Variants of a nanobody against a RelE/ParE family toxin

The target was a RelE/ParE family toxin from a type II toxin-antitoxin system of Bacteroidota: MEIIYKKRFLKDLKSIPAKAQLAIKSVLDSLRNSDSLETANVDYLKMEGQRPGGNYYRIRIGQYRMGIEYVHPDLVVIMVAVRGGFYNAFPPK

The starting binder was a nanobody, numbered here sequentially along its chain: EVQLVESGGGLVQPGGSLTLSCAASGFTFSDQMMAWYRQAPGKKRELVAGIFIVGWTFYMDSVKGRFTISRDNAKNSVYLQMNSLRAEDTAVYYCATGDDLTGSRNPDYYDLWGQGTLVTVSS

Computed backbone of the complex, before any changes:
């Protein structure tokens, strides 16, 4: 897959503890090496309550959630946050 | 002004080593993912290596184990250490970054590019 990174995600990484960063990196490596989200063996879910035609998903990574927009074969990594704060910010309105 | 300036290119023999540098100015370097691309004559620009804000690195398969990307945020610089150089590594090398979106392989997501530095690997 083609993995594209939003500037917000890159900034979010700076505030995440090193152990959690390694887990996030492992997920990104799995996504990059897979043909599709469905075959990447990651804990994903399509977001409920988004605008019609929306393609937002979240990936669970321990206590963190990674927000993505996925239209095969392109995957945009939008943000990452702890579970408690993630759902206030994602999906985008 | 916003700019990227590459340096360190030159003529080198097969098996040799070379270090490329890219100096950035006019933007917040520590907030940016940086990449090295290369373009050989008659070919498309291709991603060589990238480095995340937090220091994570990734490489195209053909350079893994031979090339090392690094960054020095205090000096607003990114580097490419190239070892075990081959004739196929001959290209103009560019450093690049994007404003909002950056793609690992698609150069269209990068909107700031340096002028390039030529690396020639020849006996």
């Amino acid at each position: 897959m083609e993995i594209i990174y939003k500037k917000r995600f890159l900034k979010d990484l700076k505030s995440i503890p090193a152990k959690a960063q390694l887990a996030i990196k492992s997920v990104l490596d799995s996504l990059r090496n897979s043909d599709s989200l469905e075959t990447a063996n990651v804990d994903y879910l399509k977001m409920e309550g988004q605008r019609p035609g929306g393609n937002y998903y979240r990936i669970r990574i321990g206590q963190y959630r990674m927000g993505i927009e996925y239209v095969h074969p392109d995957l945009v990594v939008i943000m990452v946050a702890v579970r408690g704060g993630f759902y206030n910010a994602f999906p985008p309105k | 002004e916003v700019q990227l300036v590459e340096s360190g290119g030159g003529l080198v023999q097969p098996g040799g080593s070379l270090t490329l540098s890219c100096a950035a100015s006019g933007f917040t370097f520590s907030d940016q993912m940086m990449a090295w691309y290369r373009q050989a004559p008659g070919k498309k620009r291709e991603l060589v290596a990238g480095i995340f804000i937090v220091g994570w690195t990734f490489y195209m398969d053909s350079v893994k184990g031979r090339f090392t990307i690094s960054r020095d945020n205090a000096k607003n610089s990114v580097y490419l250490q190239m070892n075990s150089l081959r004739a196929e590594d001959t290209a103009v090398y560019y450093c690049a970054t994007g404003d909002d979106l950056t793609g690992s392989r698609n150069p269209d997501y990068y909107d700031l590019w340096g002028q390039g530095t030529l690396v020639t690997v020849s006996s």

All structures and binding outcomes below were predicted by computation, and none was measured in a laboratory.

The first design made two changes in the binder's CDR3 loop, Leu101Gln and Gly103Ser. Leu101 had rested against target Ile4 and Lys6, while Gly103 had only grazed target Glu2, Ile3 and Ile4. Predicted binding improved, making this the best design so far. Gln101 lay against target Tyr5, and Ser103 brushed Ile3 and Tyr5. This comparison alone could not say which change had helped.

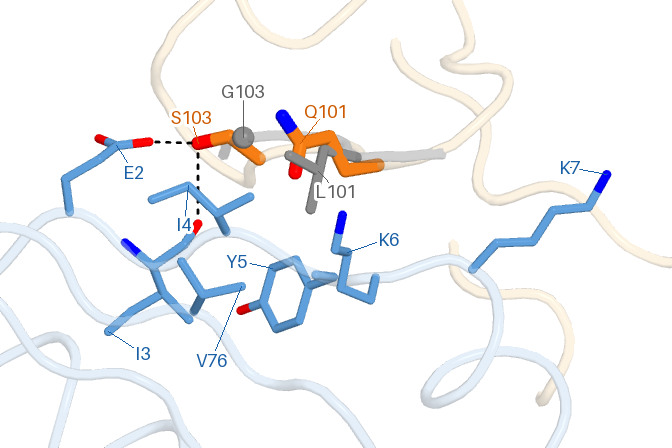
Leu101Gln and Gly103Ser beside target Glu2 through Lys7, with old side chains in gray, new ones in orange and target residues in blue. Throughout, dashed lines are the polar contacts of just the one model drawn; the description keeps to bonds found in a majority of the models.

Gln101Leu then took away the glutamine lying on target Tyr5, keeping Ser103. Per the model, this probably enhanced recognition, and it was carried forward. Leucine returned to target Ile4 and Lys6, while binder Ser104 gained hydrogen bonds to the target's Ile3 backbone and contact with Tyr5. A nonpolar side chain seemed better suited to isoleucine and the hydrocarbon stem of lysine. Gly103Ser was now the only difference from the start, which isolated its benefit.

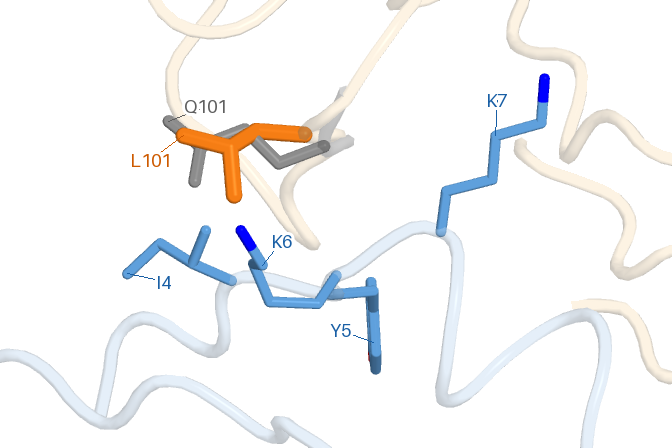
Gln101Leu beside target Ile4, Tyr5, Lys6 and Lys7.

The next design paired Thr102Ser with Ser103Gly. Thr102 had shared a backbone hydrogen bond with target Tyr5, and Ser103 had come to hydrogen-bond with target Glu2. With both applied, contact was expected to weaken, and neither was kept. Ser102 retained the backbone bond, but Gly103 lost the bond to Glu2, whose side chain engaged the backbone of binder Arg105. Both changes may have made the loop more flexible.

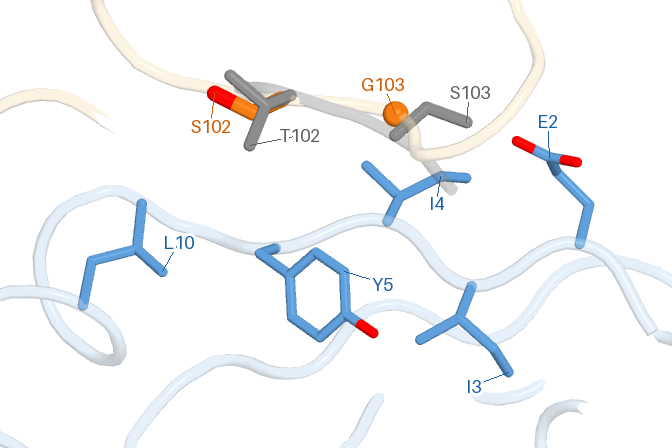
Thr102Ser and Ser103Gly with target Glu2 through Tyr5 and Leu10.

Thr102Ser was also tried alone, removing a methyl group from the residue paired with target Tyr5. The target was predicted to find this a far looser partner, so threonine stayed. No reliable bound arrangement emerged. Threonine branches at its beta carbon and favors an extended backbone, which may have supported pairing with the target strand. The contacts did not explain why the single change fared worse than the pair.

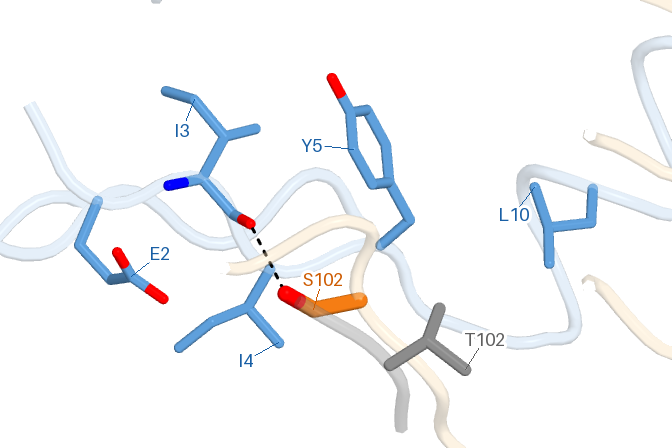
Thr102Ser near target Ile3, Ile4, Tyr5 and Leu10.

Leu101Phe put an aromatic ring where leucine had touched target Ile4 and Lys6. Modelled binding was roughly preserved, and the best design so far kept leucine. Phenylalanine covered the same residues, suggesting room for a larger nonpolar group. Nearby, binder Asp99 gained a salt bridge to target Lys7 as binder Asp100 lost one to Lys6, perhaps an even trade.

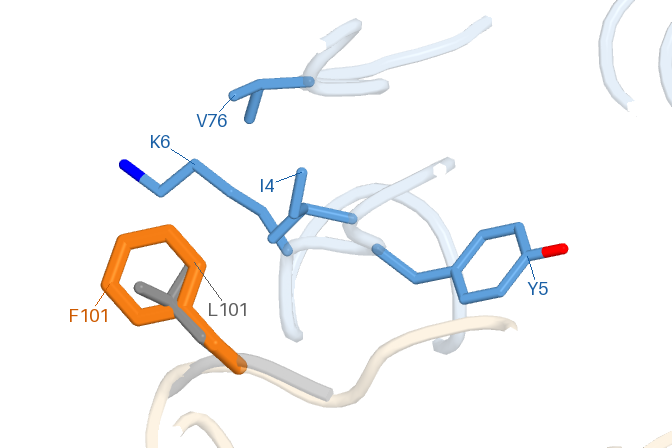
Leu101Phe with target Ile4, Tyr5, Lys6 and Val76.

Ser104Arg replaced a serine that had hydrogen-bonded to the backbone of target Ile3 and touched Tyr5 and Arg32. Per the model, it probably impaired recognition severely, and it was dropped. Arginine still reached Tyr5 and Arg32, but the bonds to Ile3 disappeared and its positive charge sat close to that of Arg32. Lost strand pairing and repulsion plausibly both contributed.

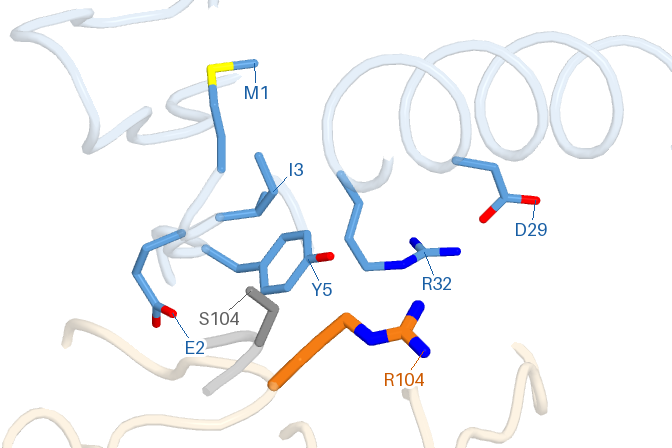
Ser104Arg among target Glu2, Ile3, Tyr5 and Arg32.

Leu101Ile exchanged the leucine on target Ile4 and Lys6 for its isomer. When it was applied, contact was expected to weaken greatly, so leucine remained. Isoleucine touched the same residues, and although binder Asn106 lost contact with target Glu2, that hardly explained so large an effect. Branching next to the backbone, which leucine and phenylalanine both lack, may have fitted poorly here.

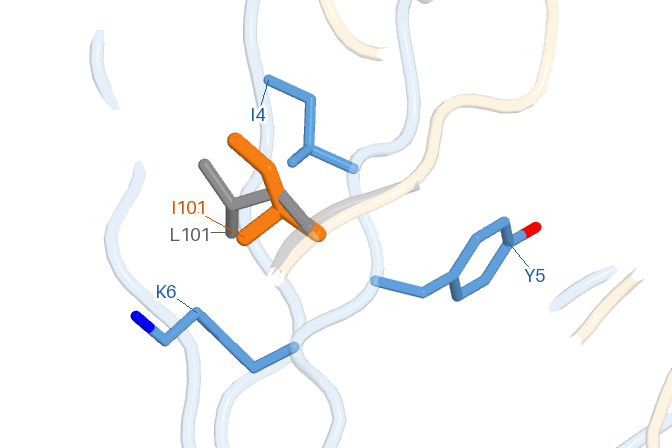
Leu101Ile against target Ile4, Tyr5 and Lys6.

In CDR2, Val54Asp altered a residue nestled against Leu13, Lys14 and Gln21 on the target's helices. The model made this nanobody a much looser partner, and valine was retained. The variant could not be placed on the target with confidence. Despite the nearby lysine, stripping water from a carboxylate to set it beside Leu13 was probably too costly.

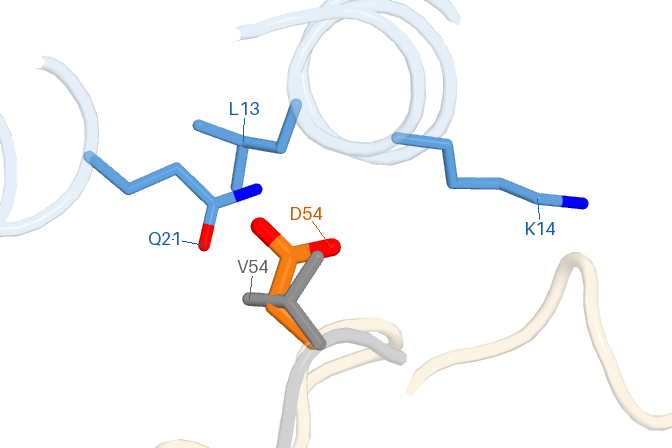
Val54Asp laid onto the earlier design's pose, near target Leu13, Lys14 and Gln21.

Back in CDR3, Asn106Ser shortened a side chain that had leaned on target Glu2. Computed binding improved, and this became the best design so far. The backbone of Ser106 hydrogen-bonded to Glu2, binder Ser103 and Arg105 settled against that glutamate, and Ser103 also met target Ile4. The smaller residue may have let the loop close more snugly around Glu2.

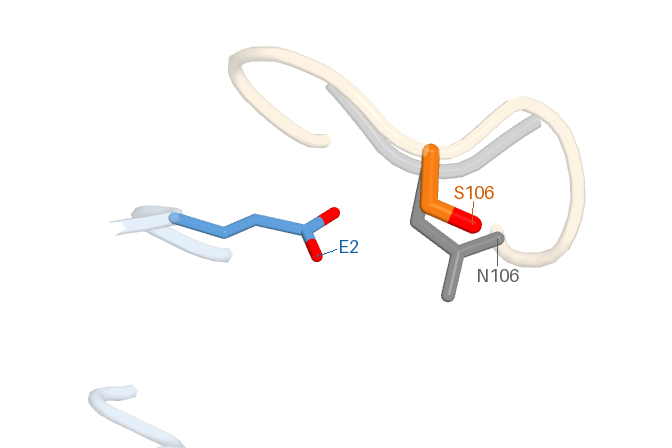
Asn106Ser beside target Glu2.

Trp56Ile changed a CDR2 tryptophan that had spanned target Leu13, Gln21, Ile24, Lys25 and Leu28. The model indicated that recognition probably suffered greatly, and the change was discarded. It gave no dependable complex to inspect. Isoleucine is hydrophobic too, but was presumably too small to cover the helical surface as the broad indole ring had.

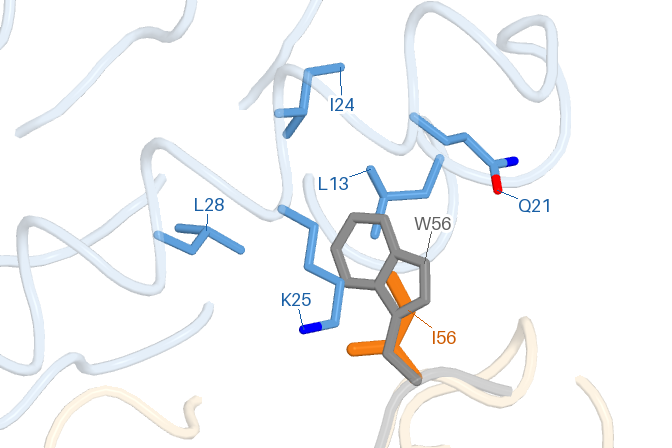
Trp56Ile laid onto the earlier design's pose, among target Leu13, Gln21, Ile24, Lys25 and Leu28.

Leu101Val and Ser103Gly came together. Leu101 had contacted target Ile4 and Lys6, while Ser103 had bonded to Glu2 and touched Ile4. With these applied, the association was predicted to weaken sharply, and both were left behind. Valine kept leucine's partners, but glycine only skimmed the target, and binder Ser104 lost a bond to target Ile3. Valine's isoleucine-like branching and the missing serine hydroxyl were both plausible causes.

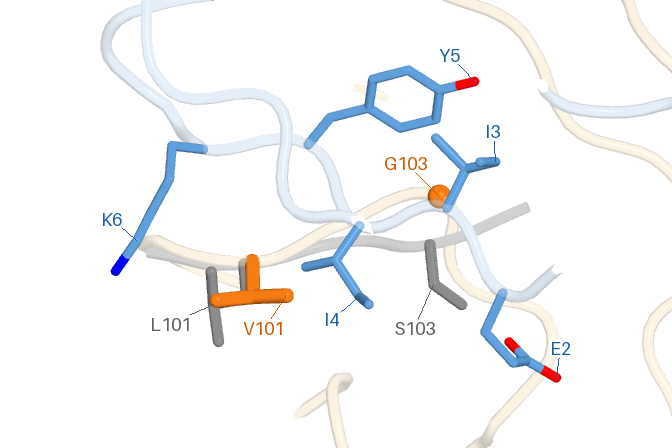
Leu101Val and Ser103Gly along target Glu2 through Lys6.

Ser103Ile put a larger, nonpolar group in place of the serine beside target Glu2 and Ile4. The target was expected to find this a far looser partner, so serine stayed. Isoleucine met target Tyr5 instead, and the backbone pairing rearranged: binder Leu101 gained a bond to Tyr5 as binder Asp100 lost its bond to target Lys7. The position apparently favored a small side chain able to bond with Glu2.

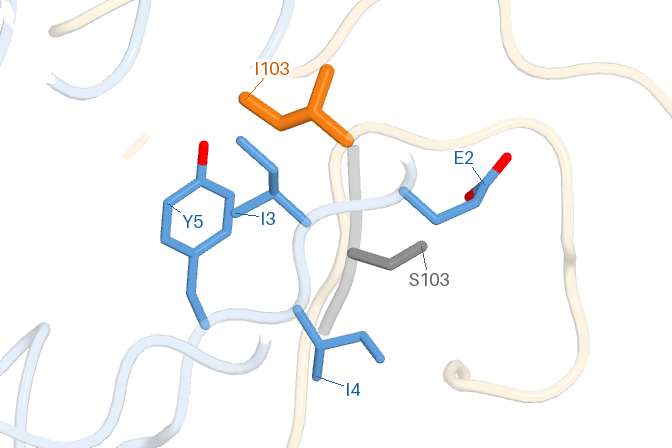
Ser103Ile with target Glu2, Ile3, Ile4 and Tyr5.

Another design combined Val54Ile, at the valine touching target Leu13, Lys14 and Gln21, with Ser103Gly, at the serine bonded to target Glu2. Predicted binding was heavily impaired, and the best design so far stood. Ile54 touched Leu13 and Lys14 but not Gln21, and Gly103 gave up the hydrogen bond. Earlier designs cast suspicion on glycine, though this pair could not separate the effects.

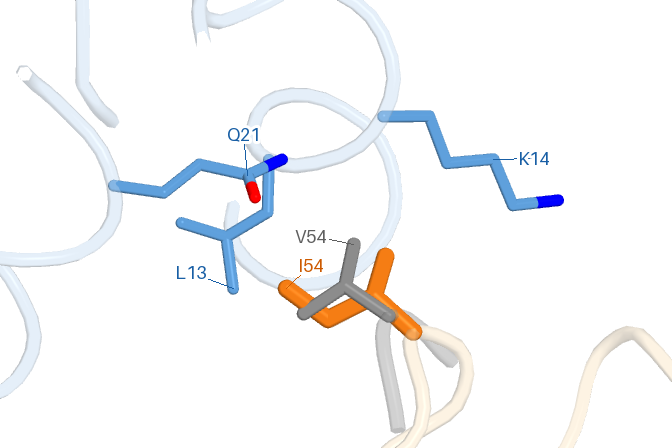
Val54Ile near target Leu13, Lys14 and Gln21.

Ile53Pro replaced a CDR2 residue lying along target Leu10, Lys11 and Lys14. Per the model, it probably enhanced recognition, and it joined the best design so far. Proline kept Leu10 and Lys14, while in the binder's CDR1, Asp31 settled against Lys11 and the Ser30 backbone bonded to Lys14. Proline's ring restricts the backbone and may have steadied a shape that let both loops meet the helix.

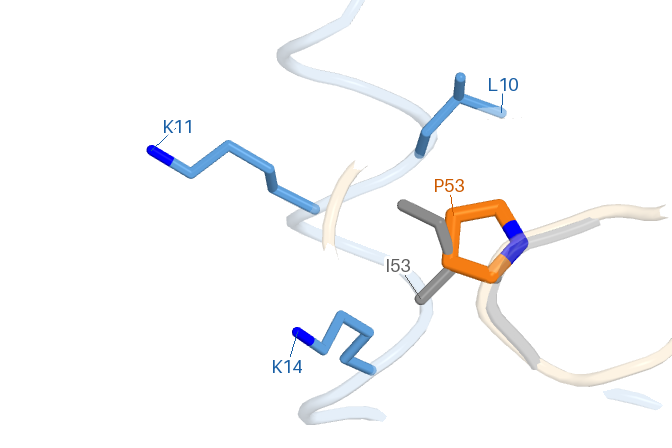
Ile53Pro beside target Leu10, Lys11 and Lys14.

With Pro53 in place, Val54Ile was tried alone, at a valine now touching target Leu13 and Lys14. Contact was expected to persist about unchanged, and valine was kept. Isoleucine also reached target Gln21, and binder Phe52 gained Leu13, but Pro53 lost Lys14. This tolerance pointed toward Ser103Gly as the trouble in the earlier pair, although the neighboring proline made the comparison imperfect.

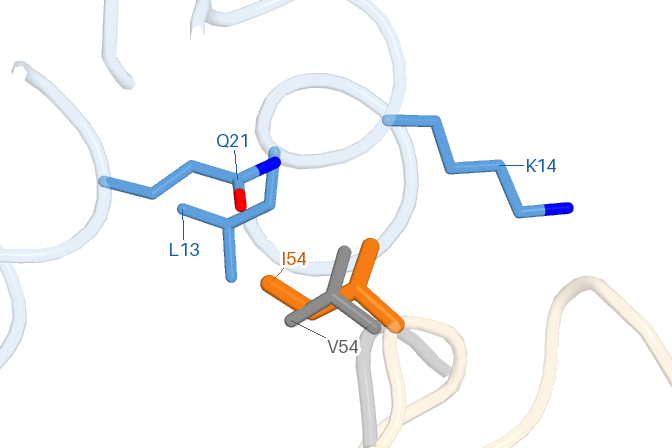
Val54Ile with target Leu13, Lys14 and Gln21.

Trp56Ser was paired with Asp100Glu. Trp56 had covered target Leu13, Gln21, Lys25 and Leu28, while Asp100 had formed a salt bridge with target Lys6 and a backbone bond with Lys7. The modelled nanobody became a much looser partner, and neither change was adopted. Its position on the target was uncertain. Losing the indole could have sufficed, given Trp56Ile, so the effect of glutamate remained unknown.

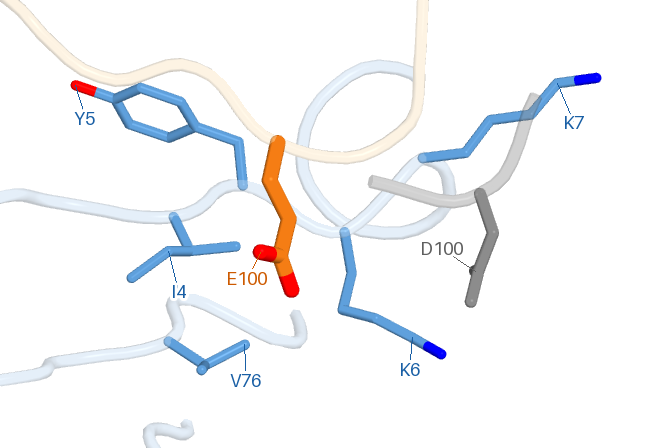
Asp100Glu laid onto the earlier design's pose, near target Ile4 through Lys7 and Val76.

Val54Phe and Ser106Tyr enlarged the valine on target Leu13 and Lys14 and the serine whose backbone had bonded to target Glu2. Computed binding was greatly impaired, and both were set aside. The nanobody shifted on the target, with Phe54 touching only Leu13, Tyr106 finding no stable partner and CDR1 losing contacts to the helix. Either ring may have been too bulky for its site.

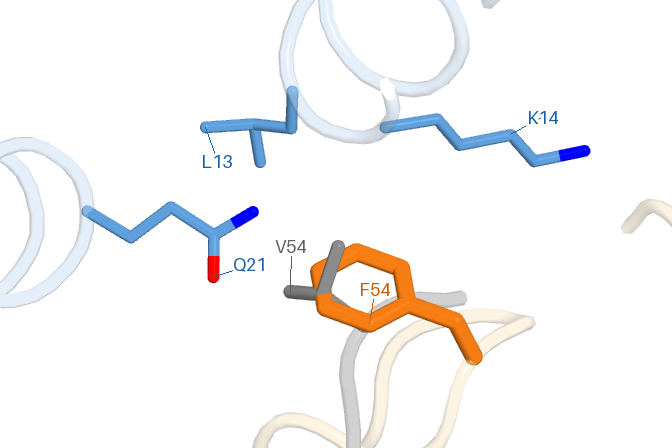
Val54Phe beside target Leu13, Lys14 and Gln21.

The best design overall carried Ile53Pro, Gly103Ser and Asn106Ser, and was predicted to bind far better than the start: EVQLVESGGGLVQPGGSLTLSCAASGFTFSDQMMAWYRQAPGKKRELVAGIFPVGWTFYMDSVKGRFTISRDNAKNSVYLQMNSLRAEDTAVYYCATGDDLTSSRSPDYYDLWGQGTLVTVSS

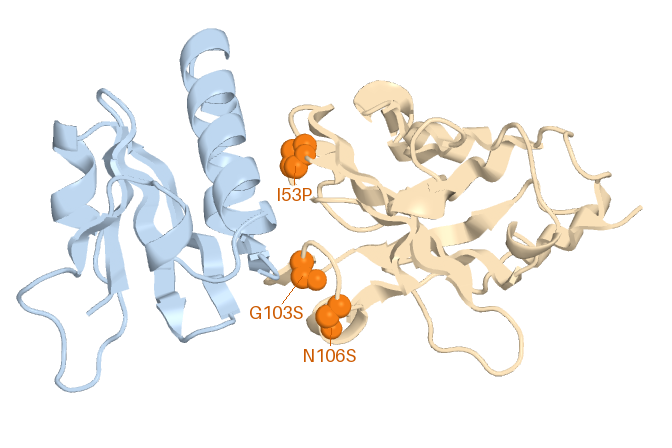
The whole final complex, with the target in pale blue, the binder in pale orange and side chains that differ from the start as orange spheres.

Taken together, the predictions favored a binder that engaged both the target's strand and its helices. Along the strand, binder Asp100, Thr102 and Ser104 made backbone bonds to target Lys7, Tyr5 and Ile3, while acidic Asp99 and Asp100 met target Lys7 and Lys6. The preferred CDR3 had threonine at 102, small polar serines at 103 and 106 around target Glu2, and leucine or phenylalanine at 101. Against the helices, the predictions favored proline at binder position 53, a modest aliphatic residue such as valine or isoleucine at 54, and tryptophan's broad ring at 56. They argued against negative charge at 54, smaller residues at 56, beta branching at 101, serine at 102, glycine or isoleucine at 103, and arginine at 104 beside target Arg32. Aromatic rings at 54 and 106 were also disfavored, though they were tried only together.